# Strand pairing and side-chain fit in a minibinder against an Ig-like domain

The target is the glycoside hydrolase family 13 N-terminal Ig-like domain-containing protein of Aerococcus christensenii, possibly represented here by a single domain. The structures are computed, and the binding outcomes are estimated from them rather than measured.

Target sequence: MEITSVYHRPESEFAYLYDEKTMHIRLRTQKGDMRGARLHYGDISIFYLKGYEHCVPMQKILIDKYYDYFESKVKVSHHRIQYIFELEGQSGFKLLYGD

Starting design, a 94-residue minibinder: GRYRFSYRASRPVDLVIRAELERLPPDAGADWALDLEFVVVTREGGRRRRERRRLIILDFTLDPAKALAIARELIAQVPEHYGATDDSYSEEEH

Backbone model:
């Protein structure tokens, strides 16, 4: 498991509004390291009450020479979201990544 | 058990790693948690770039010696990735 290959950047091609109701959240990982990925997210305005109330799978949308890329398309209203990534490694390790 | 790790390098990049390996309670869903945080400062075209990352790795081995060996391997990936040579490294058990 190559932990330094795990990458995300807010306000970039890894986290952007696709339209008024939808945000695309993406994550890069070492090719072949992860069996799956999930996004935990919550509305920032009610985060103190609800926390990361939503958990959705992330889909592998691209494989290049070195990396796998995962994506979730999440519904947003008029509020910012807070999120973290949960990754399941091939050898059974779990990785929680968030900033 | 609980172990703390500290690493620092200044060449070729400024790199600071702090990590903590902790034995979890029996019903936590994992046996060990490695909380690994690092800050790296690199230069790109003469400009300074600072990056911070934090990862939590959940380990499912009951053997403390194996958990510790895995933690050391994971921590070592960071300086290896940046080609860094250590100025200091420490481990403390609590």
């Amino acid at each position: 498991m190559e932990i330094t290959s795990v990458y995300h950047r807010p306000e970039s091609e890894f986290a952007y509004l696709y339209d008024e109701k939808t945000m695309h959240i993406r994550l890069r990982t070492q090719k072949g390291d992860m069996r799956g990925a999930r996004l935990h997210y919550g509305d920032i305005s009610i985060f103190y009450l609800k926390g990361y109330e939503h958990c959705v799978p992330m889909q592998k949308i691209l494989i290049d020479k070195y990396y796998d890329y995962f994506e979730s398309k999440v519904k947003v209203s008029h509020h910012r979201i807070q999120y973290i990534f949960e990754l399941e490694g091939q050898s059974g390790f779990k990785l929680l990544y968030g900033d | 058990g609980r172990y703390r790790f500290s690493y620092r390098a200044s060449r070729p990049v400024d790199l600071v790693i702090r990590a903590e390996l902790e034995r979890l309670p029996p019903d936590a869903g994992a046996d060990w948690a490695l909380d690994l945080e690092f800050v790296v400062v690199t230069r790109e075209g003469g400009r300074r770039r600072r990056e911070r990352r934090r990862l939590i790795i959940l380990d499912f081995t009951l053997d403390p010696a194996k958990a510790l060996a895995i933690a050391r391997e994971l921590i070592a990936q960071v300086p290896e990735h940046y080609g860094a040579t250590d100025d200091s490294y420490s481990e403390e058990e609590h």

The binder lays its fourth strand alongside a target strand, with I56 and L58 making backbone hydrogen bonds to target L96 and K94. Binder L55 rests on target L95 and Y97, I57 meets target M1, F93 and L95, and R52 forms a salt bridge with target D99. The binder's first helix covers the target's N-terminal segment through L74, Q77 and H81. Below, residues belong to the binder unless identified as the target's.

(1) R54K/I56L/L74I alters an arginine that grazes target L96, Y97 and G98, an isoleucine paired with target L96, and a leucine resting on target I3. The variant scores below the starting design. Its placement is too uncertain to assign contacts, so the cause is unknown, although each change looks conservative.

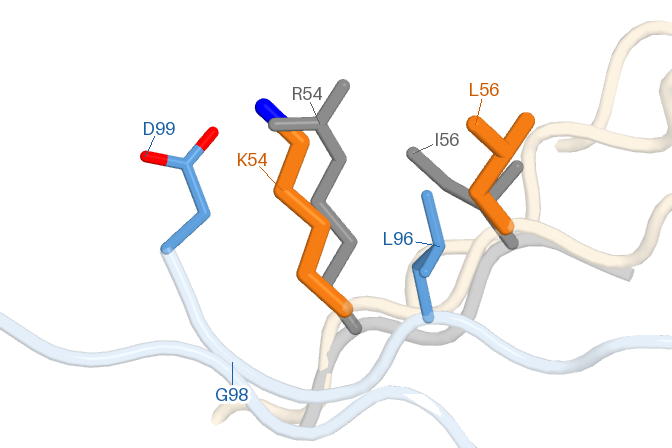
I56L and R54K are shown near target L96, G98 and D99, with old side chains gray, new ones orange and target residues blue. In every panel, a dashed line is a polar contact in that particular model; only those that persist from model to model count as bonds in the text.

(2) R53S/L55F changes strand 4, where R53 hydrogen-bonds to the backbone of target T4 and V6, and L55 lies against target L95 and Y97. Predicted affinity rises, and this becomes the current lead. S53 only brushes target Y97, while F55 keeps the leucine's partners and adds target I3 and V6. I57 loses target M1, and L74 loses target I3. The larger ring plausibly fills the nonpolar space between the target's strand and N-terminal segment, though this variant cannot separate the two changes.

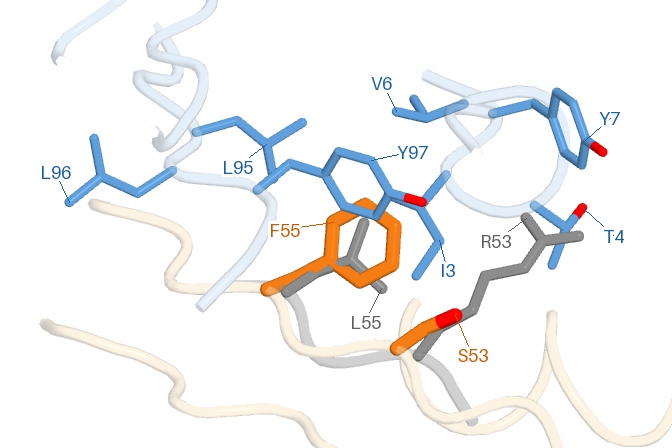
L55F and R53S are shown among target I3, T4, V6, L95 and Y97.

(3) F60P replaces a loop phenylalanine that lies against target G92. The change is expected to reduce affinity. P60 finds no lasting partner, and F55 loses target V6, although L58 gains target L96, and L74 and Q77 settle against target I3. Losing the ring or restricting the loop may shift the binder's seating.

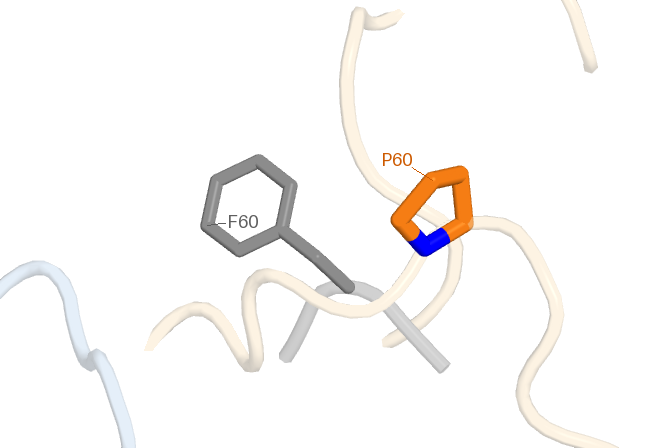
F60P is shown with the old binder laid onto the new pose and no target residue near enough to draw.

(4) I56Q/F60P/I70K combines that loop change with changes at I56, which pairs with and leans on target L96, and I70, which touches target F93 from helix 1. The variant scores above the current lead and replaces it. Q56 keeps both interactions, as backbone pairing needs no particular side chain. K70 leaves target F93, P60 now meets it, and L74 gains target M1 and I3. Since proline alone was unfavorable, either its effect depends on its companions or they outweigh its cost.

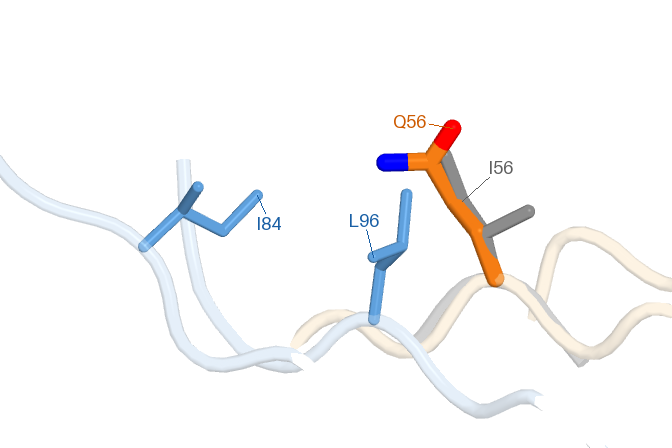
I56Q is shown beside target I84 and L96.

(5) S53R restores arginine where serine lightly touches target Y97. Predicted affinity falls. R53 hydrogen-bonds to target Y97 and the backbone of target V6, while L74 loses target I3. The new bonds may not repay the cost of confining a long, charged side chain and stripping away its water.

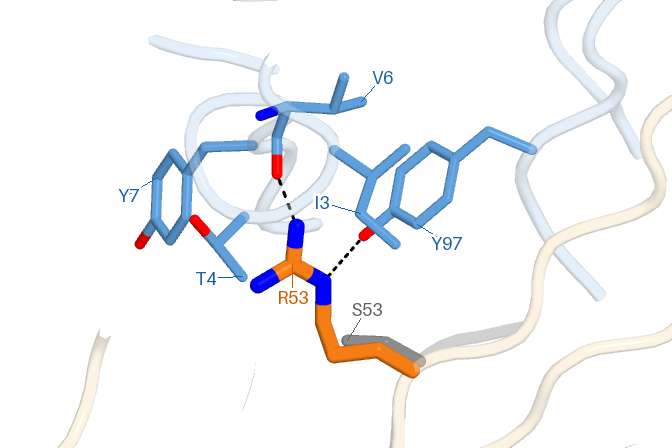
S53R is shown with target I3, T4, V6, Y7 and Y97.

(6) I57N/D59V changes a strand residue resting on target L95 and a loop residue resting on target F93. This variant scores below the current lead. N57 touches target F93 and L95 and hydrogen-bonds to the backbone of target K94, but L58 loses its backbone bond and packing there. V59 has no stable partner. Asparagine may compete with the strand pairing, although the loop change could also contribute.

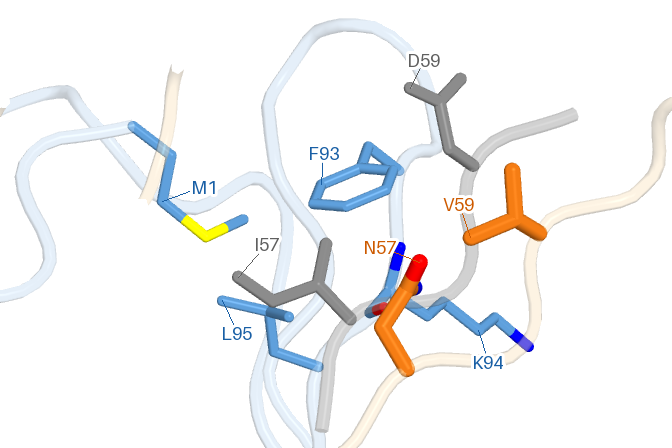
I57N and D59V are shown near target M1, F93, K94 and L95.

(7) S53R/L62I/P64E changes the serine beside target Y97 and two residues with no persistent target contact. Together they are expected to reduce affinity. R53 lies on target Y97 and bonds to the backbone of target I3, while I62 and E64 stay off the interface. L58 gains packing, but F55 loses target V6 and L74 loses target M1. Arginine is a plausible cause, given variant 5.

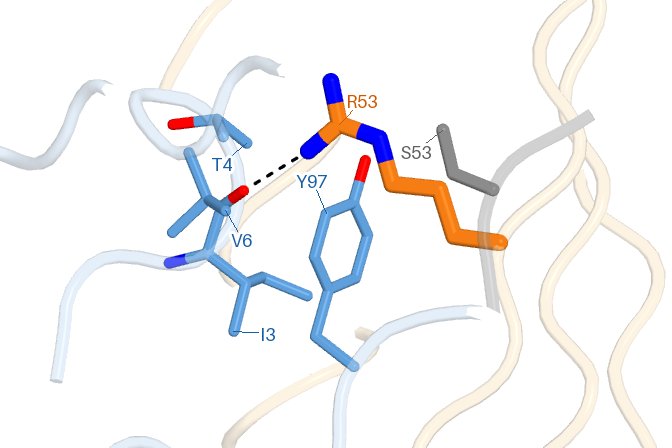
S53R is shown beside target I3, T4, V6 and Y97.

(8) L74A/V78L redistributes bulk along helix 1, where L74 covers target M1 and I3, and V78 skims target I3 and T4. Predicted affinity falls sharply. A74 scarcely reaches target I3, and L78 now presses on that residue while F55 loses it. The added bulk at 78 apparently cannot replace the leucine at 74, and may itself displace the ring.

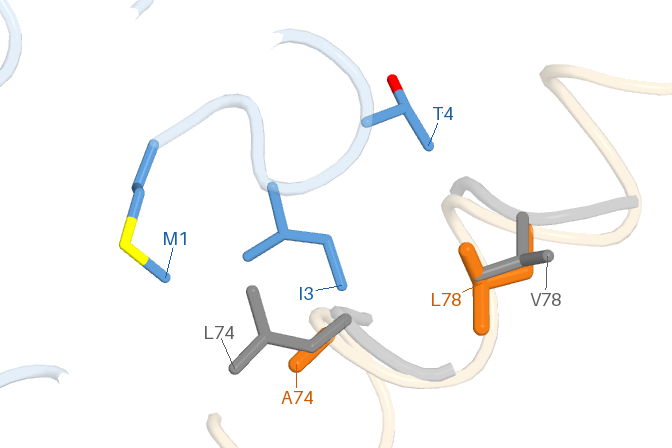
L74A and V78L are shown with target M1, I3 and T4.

(9) E51D/F55Y shortens a glutamate that forms a salt bridge with target R9 and adds a hydroxyl to the ring lying among target I3, V6, L95 and Y97. The pair scores below the current lead. D51 loses the bridge, and Y55 gains a hydrogen bond to the backbone of target I3 but gives up target V6. Either the shorter reach of aspartate or a polar group in a nonpolar site could be responsible.

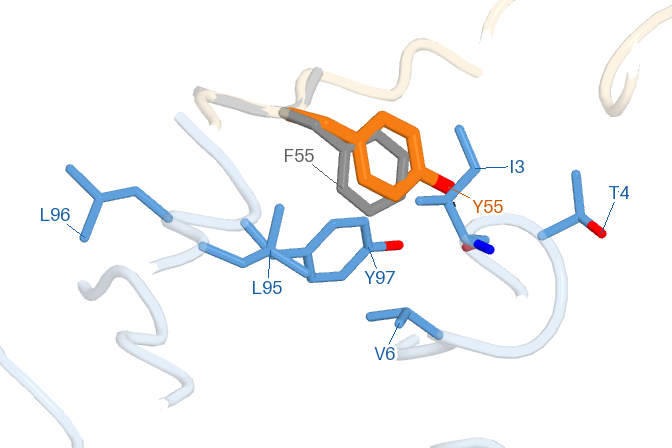
F55Y is shown among target I3, V6, L95 and Y97.

(10) P64E, on its own, replaces a helix 1 proline that has no regular contact with the target. Predicted affinity rises, making this the current lead. E64 also stays clear of the target, and L58 loses its packing on target K94, so the contacts do not explain the gain. An effect on the helix or on overall charge is possible.

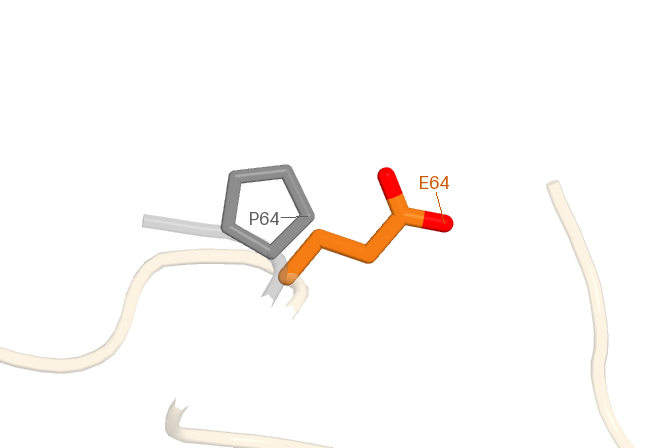
P64E is shown with no target residue close enough to draw.

(11) T42S/S53R changes a strand 3 threonine with no settled target partner and the serine that grazes target Y97. The variant is expected to reduce affinity. S42 remains uninvolved, and R53 leans on target Y97. I57 and L58 gain packing, but L36 loses target I3 and R52 loses its salt bridge to target D99, which may outweigh those gains.

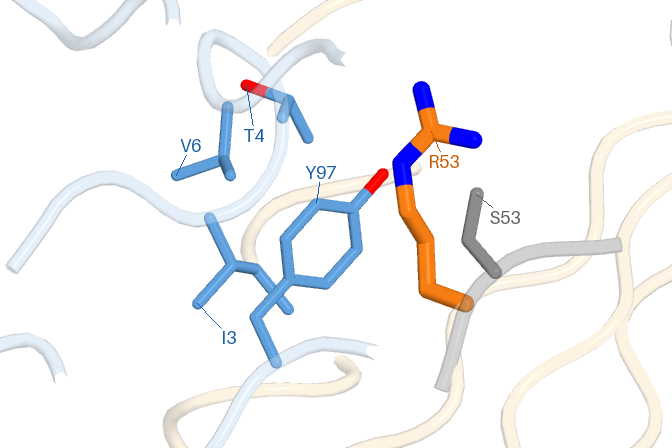
S53R is shown near target I3, T4, V6 and Y97.

(12) L34F/S53R enlarges a strand 3 leucine outside the interface and replaces the same serine near target Y97. It scores below the current lead. F34 gains no target partner, whereas R53 packs against and hydrogen-bonds to target Y97 and bonds to the backbone of target V6. The added contacts do not explain the decline, which resembles that of other arginine variants.

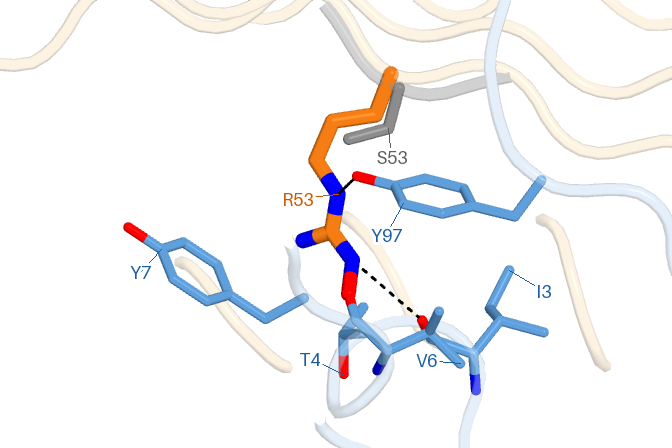
S53R is shown among target I3, T4, V6, Y7 and Y97.

(13) L36V/R49Q shortens a strand 3 leucine touching target I3 and neutralizes an arginine close to the similarly charged target R9. Predicted affinity falls. Neither new residue holds a target contact, although V78 gains target I3 and T4, and H81 hydrogen-bonds to target T4. The lost leucine packing may matter more than any relief of repulsion.

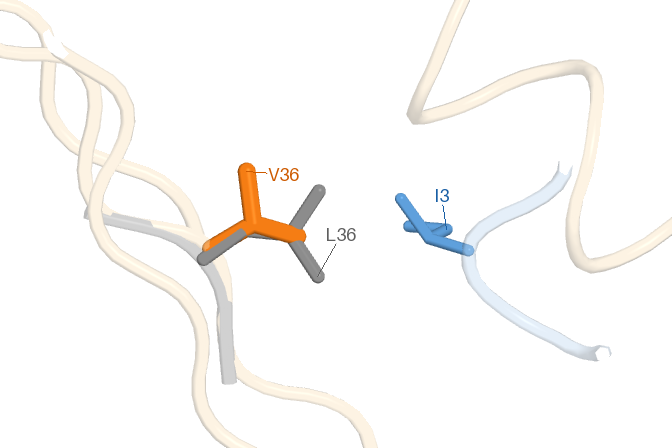
L36V is shown beside target I3.

(14) D27S/L62I changes two loop residues, neither in sustained contact with the target. The variant scores below the current lead. The new residues are equally detached, yet L36 loses target I3, R52 its bridge to target D99, and D59 its contact with target F93. Any effect is presumably indirect, perhaps through loop shape.

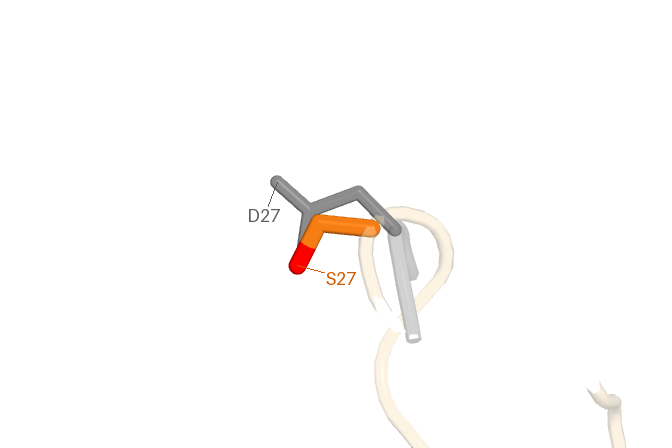
D27S is shown with no target residue within drawing distance.

(15) R54V replaces a strand 4 arginine whose backbone pairs with target G98. The change is expected to reduce affinity. V54 preserves the bond, while L36 loses target I3. Valine generally suits strands, and the local contacts offer no clear explanation.

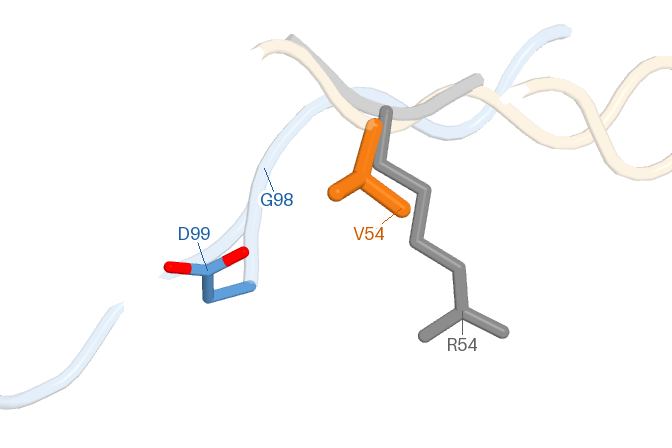
R54V is shown near target G98 and D99.

(16) S53R alone replaces the serine skimming target Y97, now in a binder carrying E64. The variant scores far below the current lead. R53 hydrogen-bonds to the backbone of target T4 and V6 and rests on target Y97, with no contacts lost elsewhere. As in variant 5, accommodating arginine appears to cost more than its bonds return, though the contacts do not explain the larger drop.

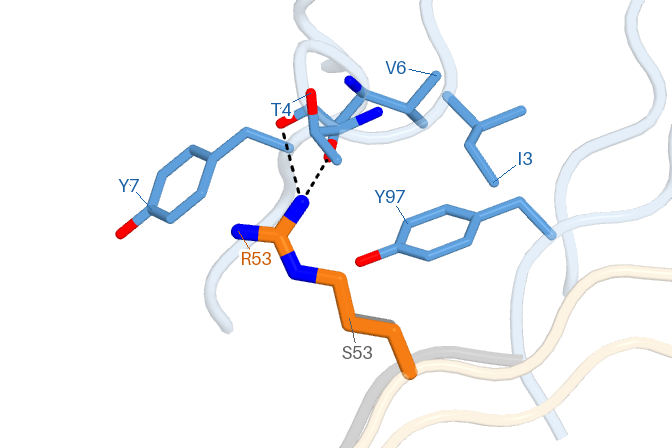
S53R is shown with target I3, T4, V6 and Y97.

(17) R49K/D59L changes the arginine near target R9 and the loop aspartate lying against target F93. Predicted affinity falls. K49 retains the like-charge approach, and L59 touches target F93, joined by P60 and K70. Meanwhile L36 loses target I3, and L74 loses target M1 and I3. The binder may be trading its hold on the N-terminal segment for less useful packing around target F93.

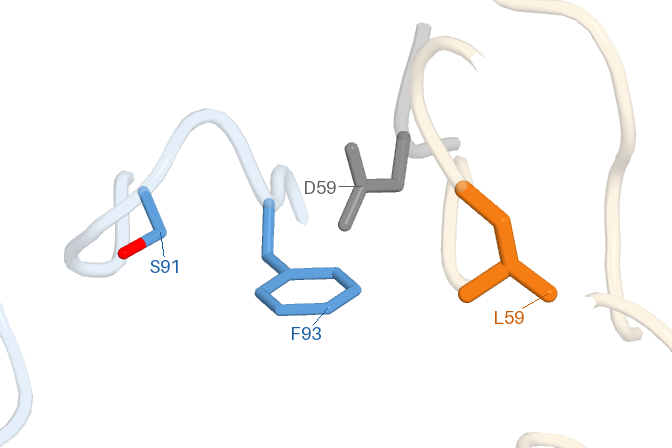
D59L is shown beside target S91 and F93.

The best design overall is variant 10, which carries R53S/L55F/I56Q/F60P/P64E/I70K. It scores far above the starting design, and its interface is predicted with confidence.

Final sequence: GRYRFSYRASRPVDLVIRAELERLPPDAGADWALDLEFVVVTREGGRRRRERSRFQILDPTLDEAKALAKARELIAQVPEHYGATDDSYSEEEH

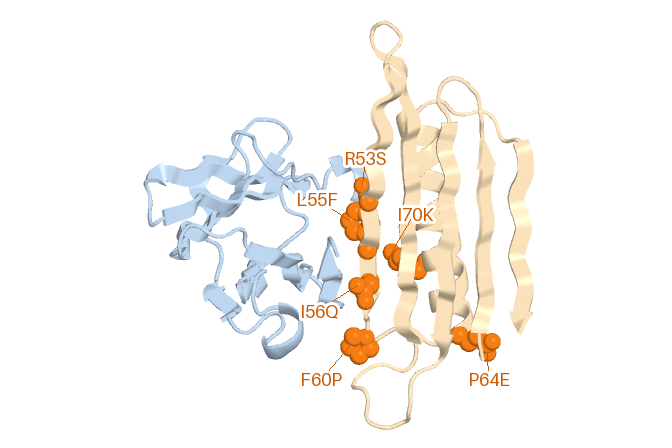
The final complex is shown with the target pale blue, the binder pale orange and the side chains that differ from the start as orange spheres.

The predictions favor a binder that pairs its backbone at 54, 56 and 58 with target G98, L96 and K94 while covering the nonpolar surface around target I3. The favored side chains are phenylalanine at 55, spanning target I3, V6, L95 and Y97, leucines at 36 and 74, and a hydrophobic residue at 57, although the evidence for each comes from combined changes. Around this core, R52 bridges to target D99, Q77 bonds to the target's N-terminal backbone, H81 rests on target T4, and D59 meets target F93.

Single changes show a predicted preference for serine over arginine at 53, arginine over valine at 54, and glutamate over proline at 64. Proline at 60 is favored only in company with Q56 and K70. The predictions argue most consistently against arginine at 53, despite its added contacts, and more tentatively against shortening the leucines around target I3 or placing polar groups at 55 and 57.